Researcher: The target is a DUF3630 family protein from Budviciaceae.

Target sequence: MAKEIIVCGVSIKVKNSVSIYNQIASLNLDQSFSAIIDYLDEDLLQIEFNNGNIVDIGWYPSFDEQGAFIIHTISDNNWDQPHAKFTTRNSTDLITLLKQSITMASA

Starting minibinder sequence: NEEEFFEELYEEFVEIVKKRIKAKSYHRLRLDAKQQVIERIELIKDPKLRRAFIRELNEIFDELYEEFQ

Predicted starting complex, target first:
């Protein structure tokens, strides 16, 4: 079953999810990081898939305008050695990397 | 006052975590606990205090993660 989620104003199809945590549906990345600083926590988006894989997005360090988004793809609940890890401060890259990570995790 | 409110949220957060640990993985528990207190966090009007509270929650989860390794 496919679901649609909104991430930073973009609709994204997510196949095979069993749980979704999303705090960034309307986050406006056209604004400066200082303007949106209250959103920039370590826990922003997490998708758990029915195969047990996880896609996770957080901003690190929390509430630090010099930080960055980190996207983890987790298999076998192994957060110490993620299957994939991407870092970006760019909104276009964030959406592209999220879509790639969802494809990877849902497979 | 805000300090009393913050301390009450802190204690509530700790109790939620303790009750849920045995039922779920740590990372799922972290998000479930944050979800349950998010409406209360929004009652903190001072944004610096609100951010400090959230940082404290993140630190608590880091400590609990090490405990349950």
């Amino acid at each position: 079953m496919a679901k649609e989620i909104i991430v930073c104003g973009v609709s994204i199809k997510v196949k095979n999810s069993v749980s979704i945590y999303n705090q960034i549906a309307s986050l406006n990345l056209d604004q400066s990081f200082s303007a949106i600083i209250d959103y920039l926590d370590e826990d922003l988006l997490q998708i758990e898939f029915n195969n047990g894989n996880i896609v996770d997005i957080g901003w690190y360090p929390s509430f630090d305008e010099q930080g960055a988004f980190i996207i983890h793809t987790i298999s076998d609940n192994n957060w110490d050695q993620p299957h994939a890890k991407f870092t970006t401060r760019n909104s276009t890259d964030l959406i592209t990397l999220l879509k790639q990570s969802i494809t990877m995790a849902s497979a | 006052n805000e300090e009393e409110f913050f301390e009450e949220l802190y204690e509530e957060f700790v109790e939620i975590v303790k009750k849920r640990i045995k039922a779920k993985s740590y990372h799922r528990l972290r998000l479930d606990a944050k979800q349950q207190v998010i409406e209360r966090i929004e009652l903190i009007k001072d944004p610096k205090l609100r951010r400090a509270f959230i940082r404290e929650l993140n630190e608590i989860f880091d400590e609990l993660y090490e405990e349950f390794q």

Modeller: All structures and binding effects here are computed, not measured.

Researcher: The first trial is I38A, in the binder's second helix. What happens?

Modeller: It is expected to hurt. Binder I38 only grazes target Q23, yet with alanine there the binder cannot be placed reliably. So light a contact does not readily explain the result. The starting design remains the reference, the best so far, on which each change is made.

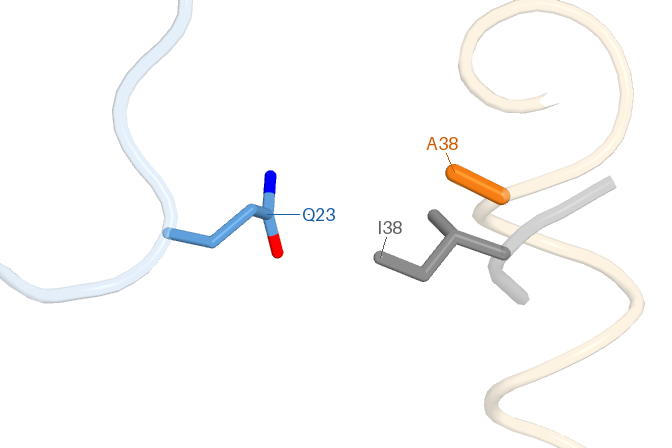
Binder change I38A near target Q23, with the old side chain gray, the new one orange and target residues blue. Only one of the repeated predictions is pictured each time, with dashes for its possible hydrogen bonds; the text goes by what most predictions agree on, which may be fewer bonds.

Researcher: What about R30K in helix 2 together with N58D in helix 3?

Modeller: Together they are expected to hurt. Binder R30 forms salt bridges with target E42 and D43, and binder N58 hydrogen-bonds to target D41. The variant has no dependable pose. An aspartate facing D41 could be repelled, but this trial cannot separate the changes.

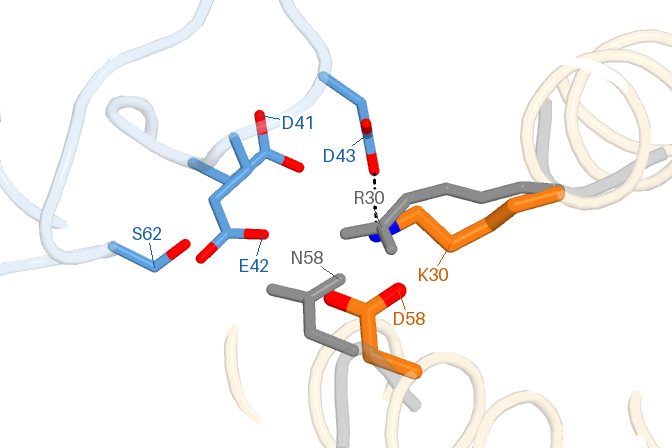
Binder changes R30K and N58D, with target D41, E42, D43 and S62.

Researcher: And K34R, in helix 2?

Modeller: That change is expected to hurt. Binder K34 pairs with the charges of target D41 and D43 and rests against D43. Arginine keeps the positive charge, but the binder's placement becomes uncertain. Its broader tip may fit this acidic loop less well.

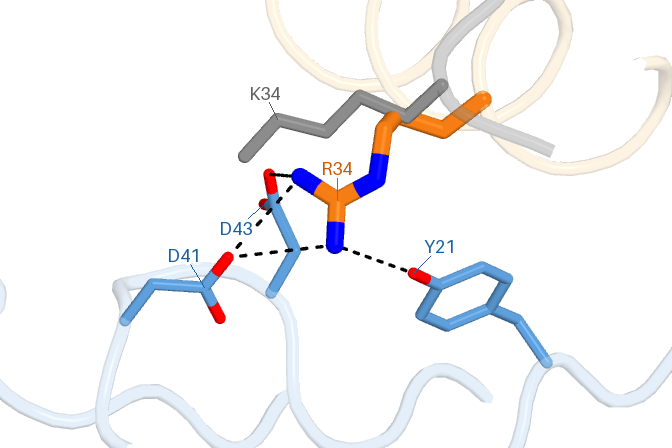
Binder change K34R beside target Y21, D41 and D43.

Researcher: How does R30K fare alone?

Modeller: It is expected to make little difference, so the reference stays. Lysine reproduces the salt bridges to target E42 and D43. Elsewhere, binder R55 gains a hydrogen bond to the backbone of target S62, while binder K34 loses its packing against D43. This suggests that the earlier pair suffers from N58D or from the combination.

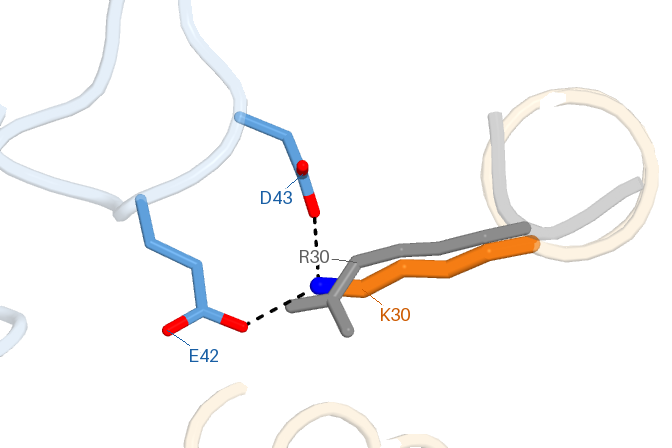
Binder change R30K facing target E42 and D43.

Researcher: What does L31V do, one position along?

Modeller: It is expected to help, and V31 enters the reference. Valine touches the same target residues as leucine, Y21, D43 and Q46, and binder K34 now also lies against Y21. The shorter hydrophobic side chain may let its neighbours settle closer to that aromatic ring.

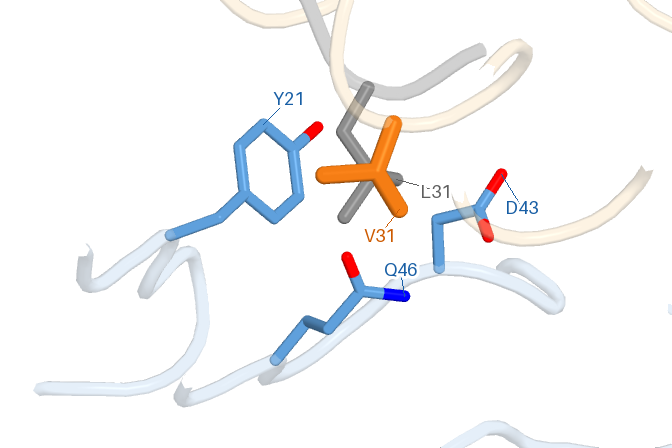
Binder change L31V among target Y21, D43 and Q46.

Researcher: With V31 in place, what comes of K34G?

Modeller: It is expected to hurt badly. Glycine removes the side chain that lies against target Y21 and D43 and makes salt bridges to D41 and D43, and no reliable pose remains. This reference may depend on the lysine as an anchor.

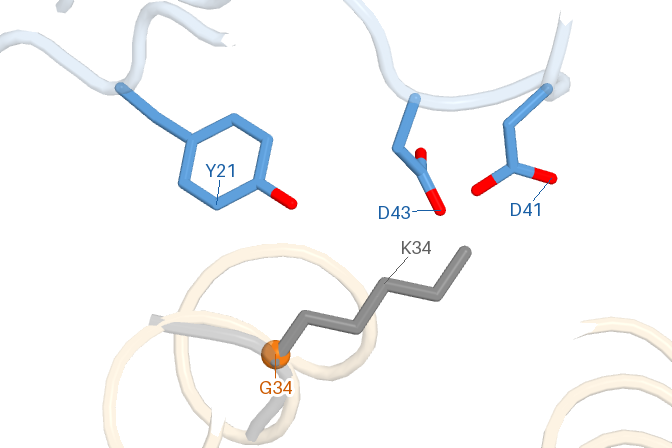
Binder change K34G, with the variant laid onto the earlier design's pose, near target Y21, D41 and D43.

Researcher: How about H27K and E42N, both in the binder's helix 2?

Modeller: They are expected to help greatly, and both join the reference. Binder H27 simply leans on target W79. Lysine keeps that contact, adds salt bridges to target D43 and D56, and hydrogen-bonds to target Y60 and the backbone of target E42. Its chemistry suits the site, with a carbon chain to lie along tryptophan and a charged tip to meet the oxygens.

The binder's own E42 has no steady target contact, whereas N42 hydrogen-bonds to target Q23 and removes a negative charge from a binder facing an acidic surface. Binder S25 also gains a hydrogen bond to W79, binder R28 settles against that same ring, and binder I38 meets target Y21. This trial alone cannot divide the credit.

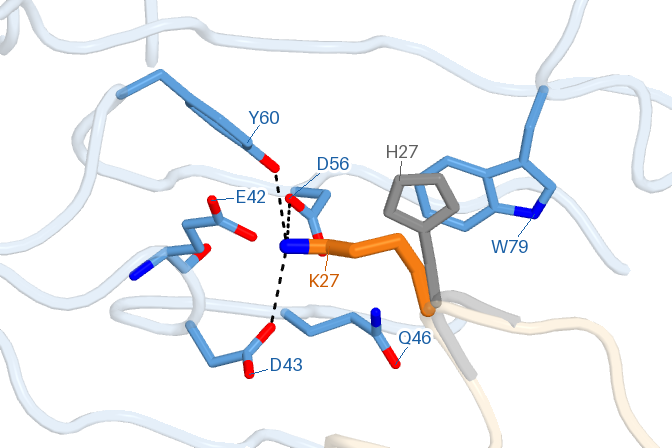
Binder change H27K, with target E42, D43, Q46, D56, Y60 and W79.

Researcher: What if K27H is combined with R55N, in helix 3?

Modeller: The combination is expected to hurt. Histidine retains the contact with target W79 but gives up lysine's salt bridges and hydrogen bonds. Binder N55 lies against target F63, as arginine does. Binder R28 also leaves W79, and binder Q35 loses its hydrogen bond to the backbone of target I20. The contacts point toward position 27, though R55N may contribute.

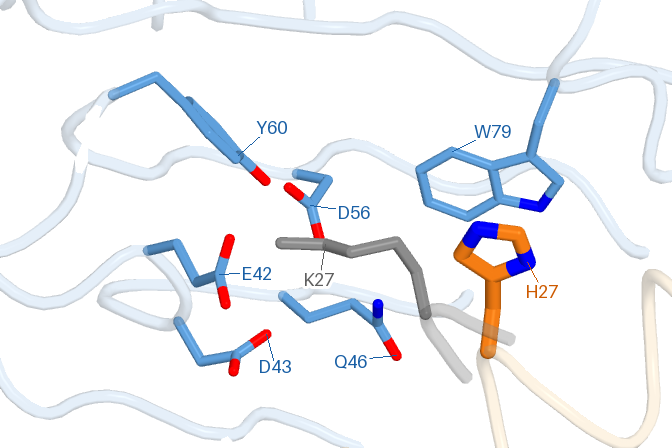
Binder change K27H, with target E42, D43, Q46, D56, Y60 and W79.

Researcher: And R28W in helix 2, with P47A in helix 3?

Modeller: These are expected to hurt as well. Binder R28 makes a salt bridge to target E48 and lies across target I54 and W79, while tryptophan offers only a hydrogen bond to E48. Alanine preserves proline's contacts with target D38 and Y39, although it could alter the backbone's flexibility. Either change might be responsible.

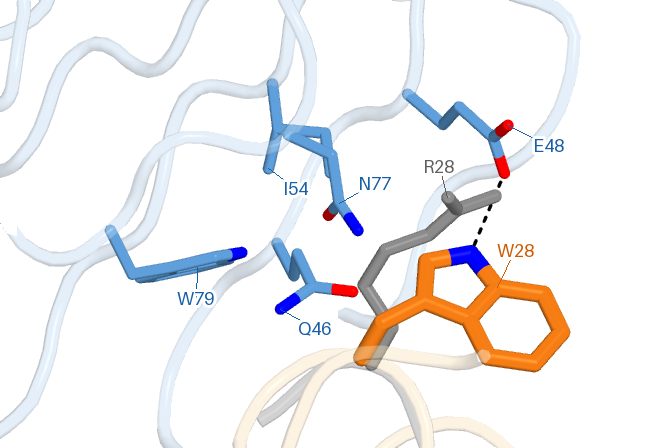
Binder change R28W near target Q46, E48, I54, N77 and W79.

Researcher: What is the effect of K48A, in helix 3?

Modeller: It is expected to hurt. Binder K48 forms a salt bridge with D38, on a target helix, and alanine hardly reaches that residue. The lost charge pair is the likely cause.

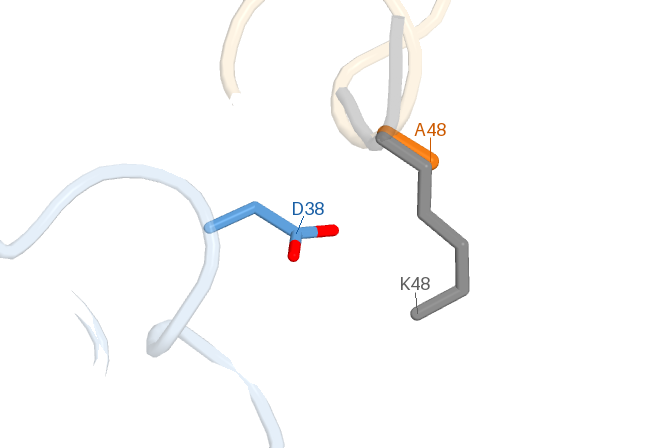
Binder change K48A beside target D38.

Researcher: How about N1S, at the binder's amino terminus?

Modeller: No real effect is expected, and the change is not kept. Neither asparagine nor serine makes lasting contact with the target from this loop position.

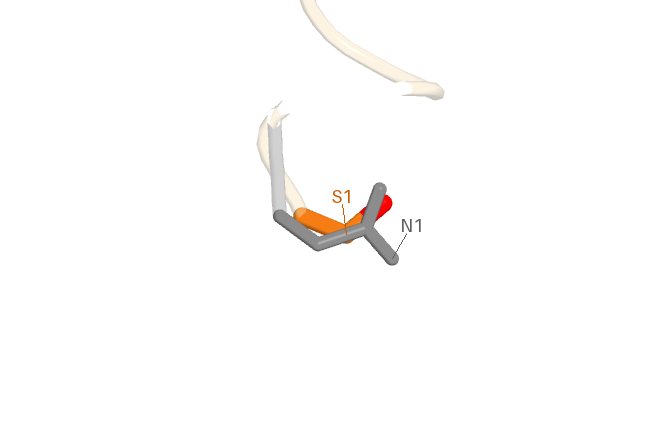
Binder change N1S, with no target residue close enough to be drawn.

Researcher: What happens with S25D, in the loop before helix 2, plus R30K?

Modeller: That pair is expected to hurt. Binder S25 hydrogen-bonds to target N77 and W79, but aspartate keeps only the bond to N77, and binder R28 slips off W79. Binder K30 retains the salt bridges to target E42 and D43 and lies against both. Disruption around W79 is a plausible cause, but R30K may share the blame.

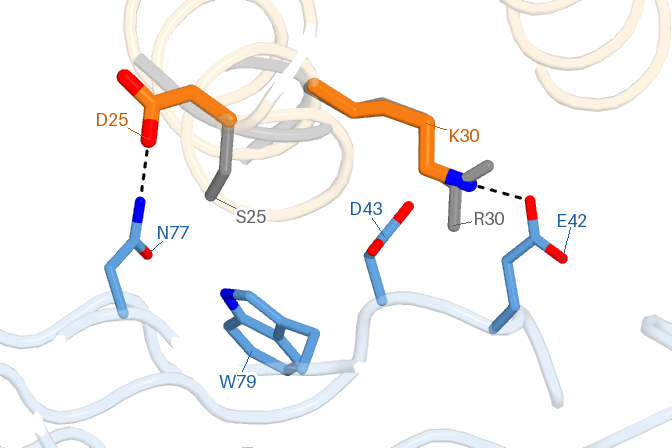
Binder changes R30K and S25D, with target E42, D43, N77 and W79.

Researcher: And K27A with Q35K, both in helix 2?

Modeller: They are expected to hurt a great deal. Binder A27 still touches target W79, and its backbone hydrogen-bonds to target Q46, but lysine's polar network disappears. Binder K35 stays against target Y21 without glutamine's bond to the target I20 backbone.

The pose shifts too. Binder S25 loses its hydrogen bonds, binder R28 trades target I54 for S19, and binder R50 gains a salt bridge to target D38. The new contacts apparently do not compensate, and neither change is isolated.

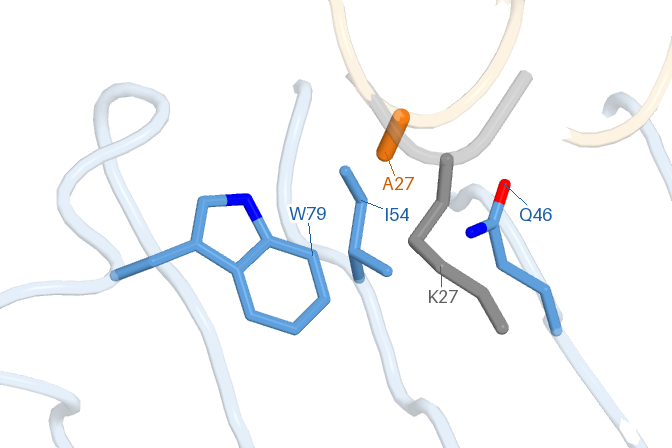
Binder change K27A, with the old binder laid onto the new pose, near target Q46, I54 and W79.

Researcher: What does K34G do on the present reference?

Modeller: Here it is expected to leave binding about the same, and the reference keeps K34. Glycine only brushes target Y21, and the salt bridges to target D41 and D43 vanish. Binder I54 also parts from target F63, and binder N58 from D41. Since the same change is so costly before H27K and E42N, the contacts gained with them probably make this lysine dispensable.

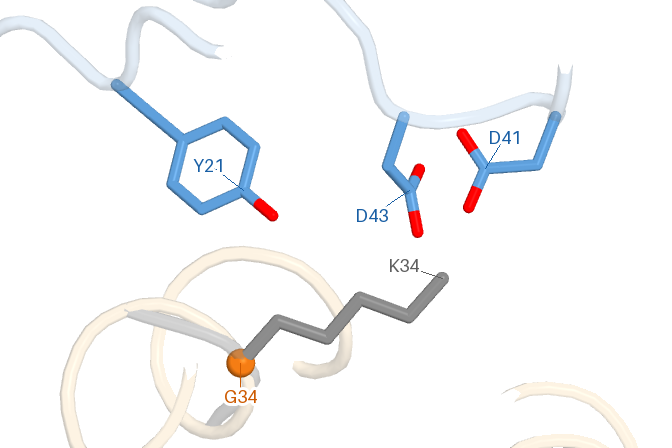
Binder change K34G near target Y21, D41 and D43.

Researcher: How does S25M fare?

Modeller: It is expected to hurt severely. Methionine loses serine's hydrogen bonds to target N77 and W79 and finds no stable contact of its own, although binder I54 newly meets target D41. The site seems to favor a small hydroxyl-bearing side chain, which also fits the trial containing S25D.

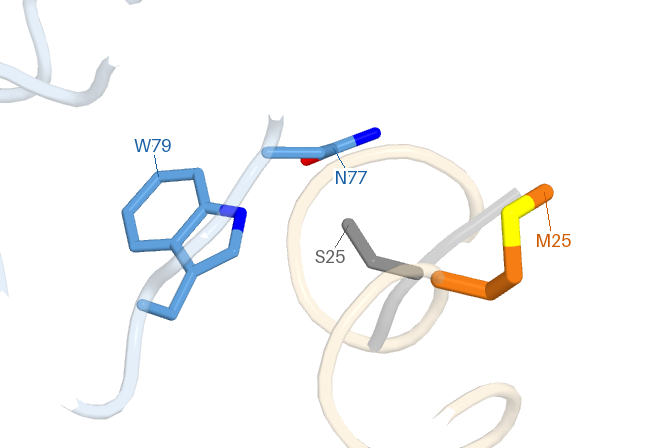
Binder change S25M beside target N77 and W79.

Researcher: What about V31A together with I38E?

Modeller: This pair is expected to hurt sharply. Binder A31 still reaches target Y21 and D43 but no longer Q46. Binder I38 rests on target Y21 and Q23, whereas glutamate holds neither. Binder S25 loses its hydrogen bonds, binder R28 moves from target I54 to S19 and Y21, and binder Y26 meets target W79. Less hydrophobic surface around Y21 may unseat the helix, though the share of each change is unknown.

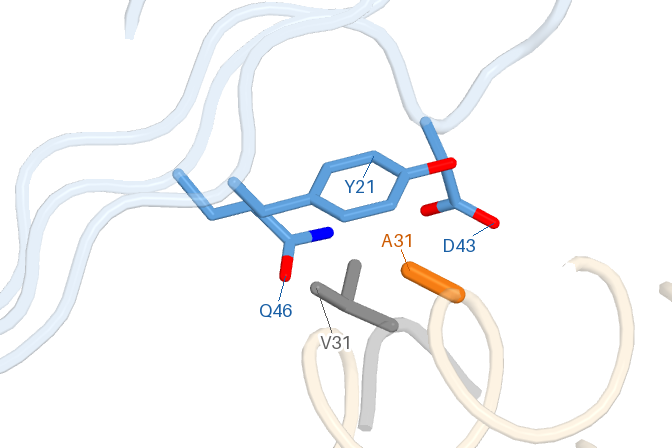
Binder change V31A among target Y21, D43 and Q46.

Researcher: And R30K alone, on this reference?

Modeller: Now it is expected to hurt, unlike on the starting design. Lysine keeps arginine's salt bridges to target E42 and D43 and its packing against D43, so the contacts do not explain the difference. It does mean that S25D cannot be assigned the whole loss in their joint trial.

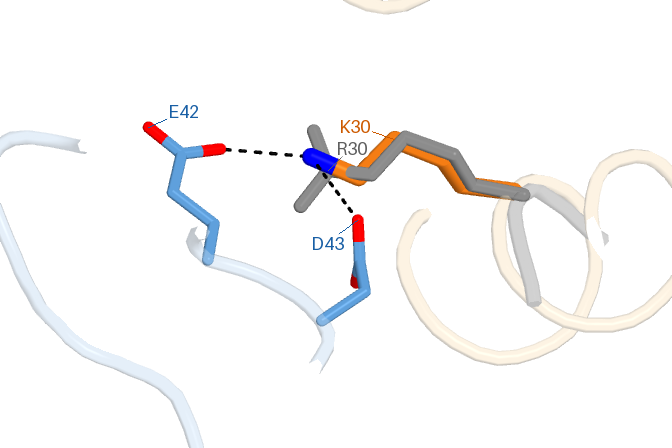
Binder change R30K beside target E42 and D43.

Researcher: What comes of R28T?

Modeller: The expected effect is neutral, and the reference keeps R28. Threonine gives up the salt bridge to target E48 and only skims target Q46, I54 and W79. Arginine's contacts therefore seem optional. The setback from R28W with P47A may instead reflect tryptophan's bulk or the missing proline.

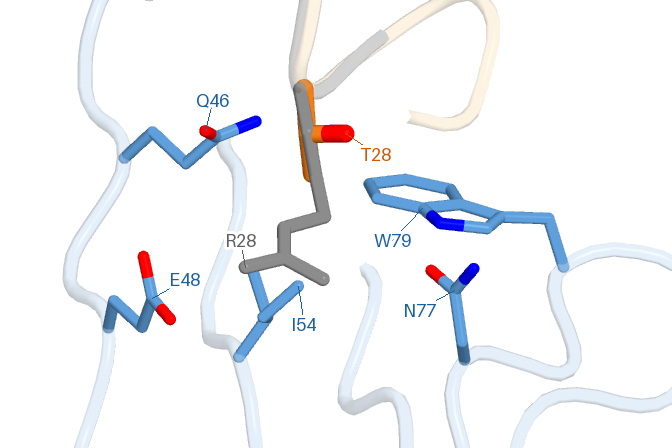
Binder change R28T near target Q46, E48, I54, N77 and W79.

Researcher: How about K27H with V31I?

Modeller: The two are expected to hurt. Histidine again keeps only the contact with target W79, while binder I31 meets target Y21, D43 and Q46 just as valine does. Binder S25 loses its bond to W79, binder R28 comes away from target I54 and W79, and binder D62 sits near the like charge of target E42. Every trial that removes K27 does worse, which suggests it matters, although each includes another change.

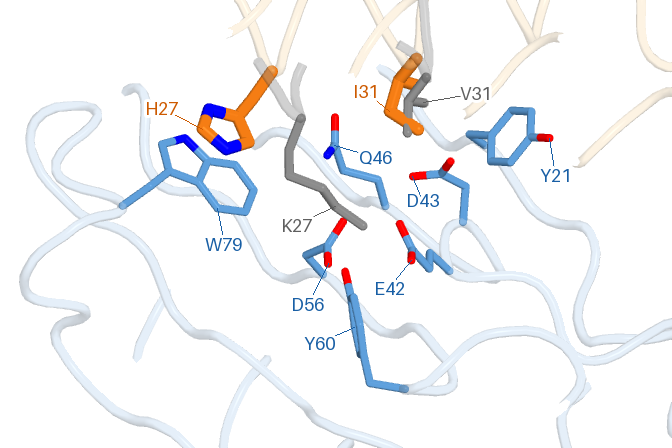
Binder changes K27H and V31I, with target Y21, E42, D43, Q46, D56, Y60 and W79.

Researcher: Which design is best overall?

Modeller: The reference carrying H27K, L31V and E42N. It is predicted to bind far better than the start, with a confidently modelled interface.

Final sequence: NEEEFFEELYEEFVEIVKKRIKAKSYKRLRVDAKQQVIERINLIKDPKLRRAFIRELNEIFDELYEEFQ

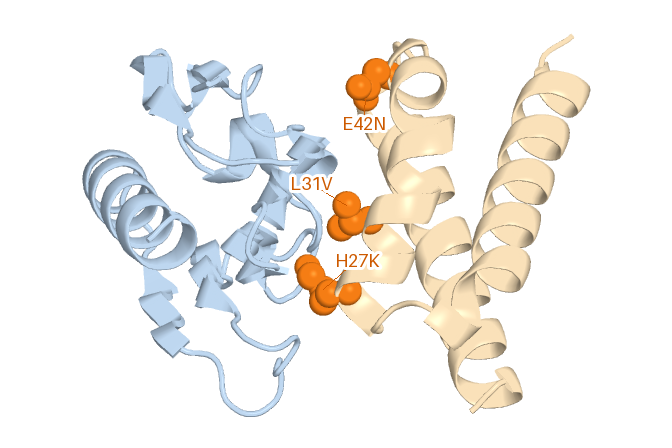
The whole final complex, with the target pale blue, the binder pale orange and the side chains changed by H27K, L31V and E42N as orange spheres.

Researcher: So what does this target want from a binder?

Modeller: The predictions favor positive charge toward its acidic residues and compact packing against its aromatic ones. At the centre is lysine at binder position 27, reaching past target W79 to D43, D56 and Y60. Nearby, serine at binder position 25 hydrogen-bonds to target N77 and W79.

Along the binder's helix 2, they favor arginine at 30 for target E42 and D43, valine over leucine at 31, and hydrophobic isoleucine at 38 beside target Y21. Binder Q35 and N42 supply neutral hydrogen-bonding groups, though neither is tested alone. In helix 3, lysine is preferred at binder position 48, opposite target D38, while binder R51, I54 and R55 cover target F63.

The predictions argue against methionine at binder position 25 and alanine at 38 or 48. On the weaker evidence of paired changes, they also disfavor histidine or alanine at 27 and acidic residues at 38 or 58. A salt bridge alone does not show that a residue is needed: the best design tolerates either R28T or K34G, even though K34 appears essential in a less well anchored binder.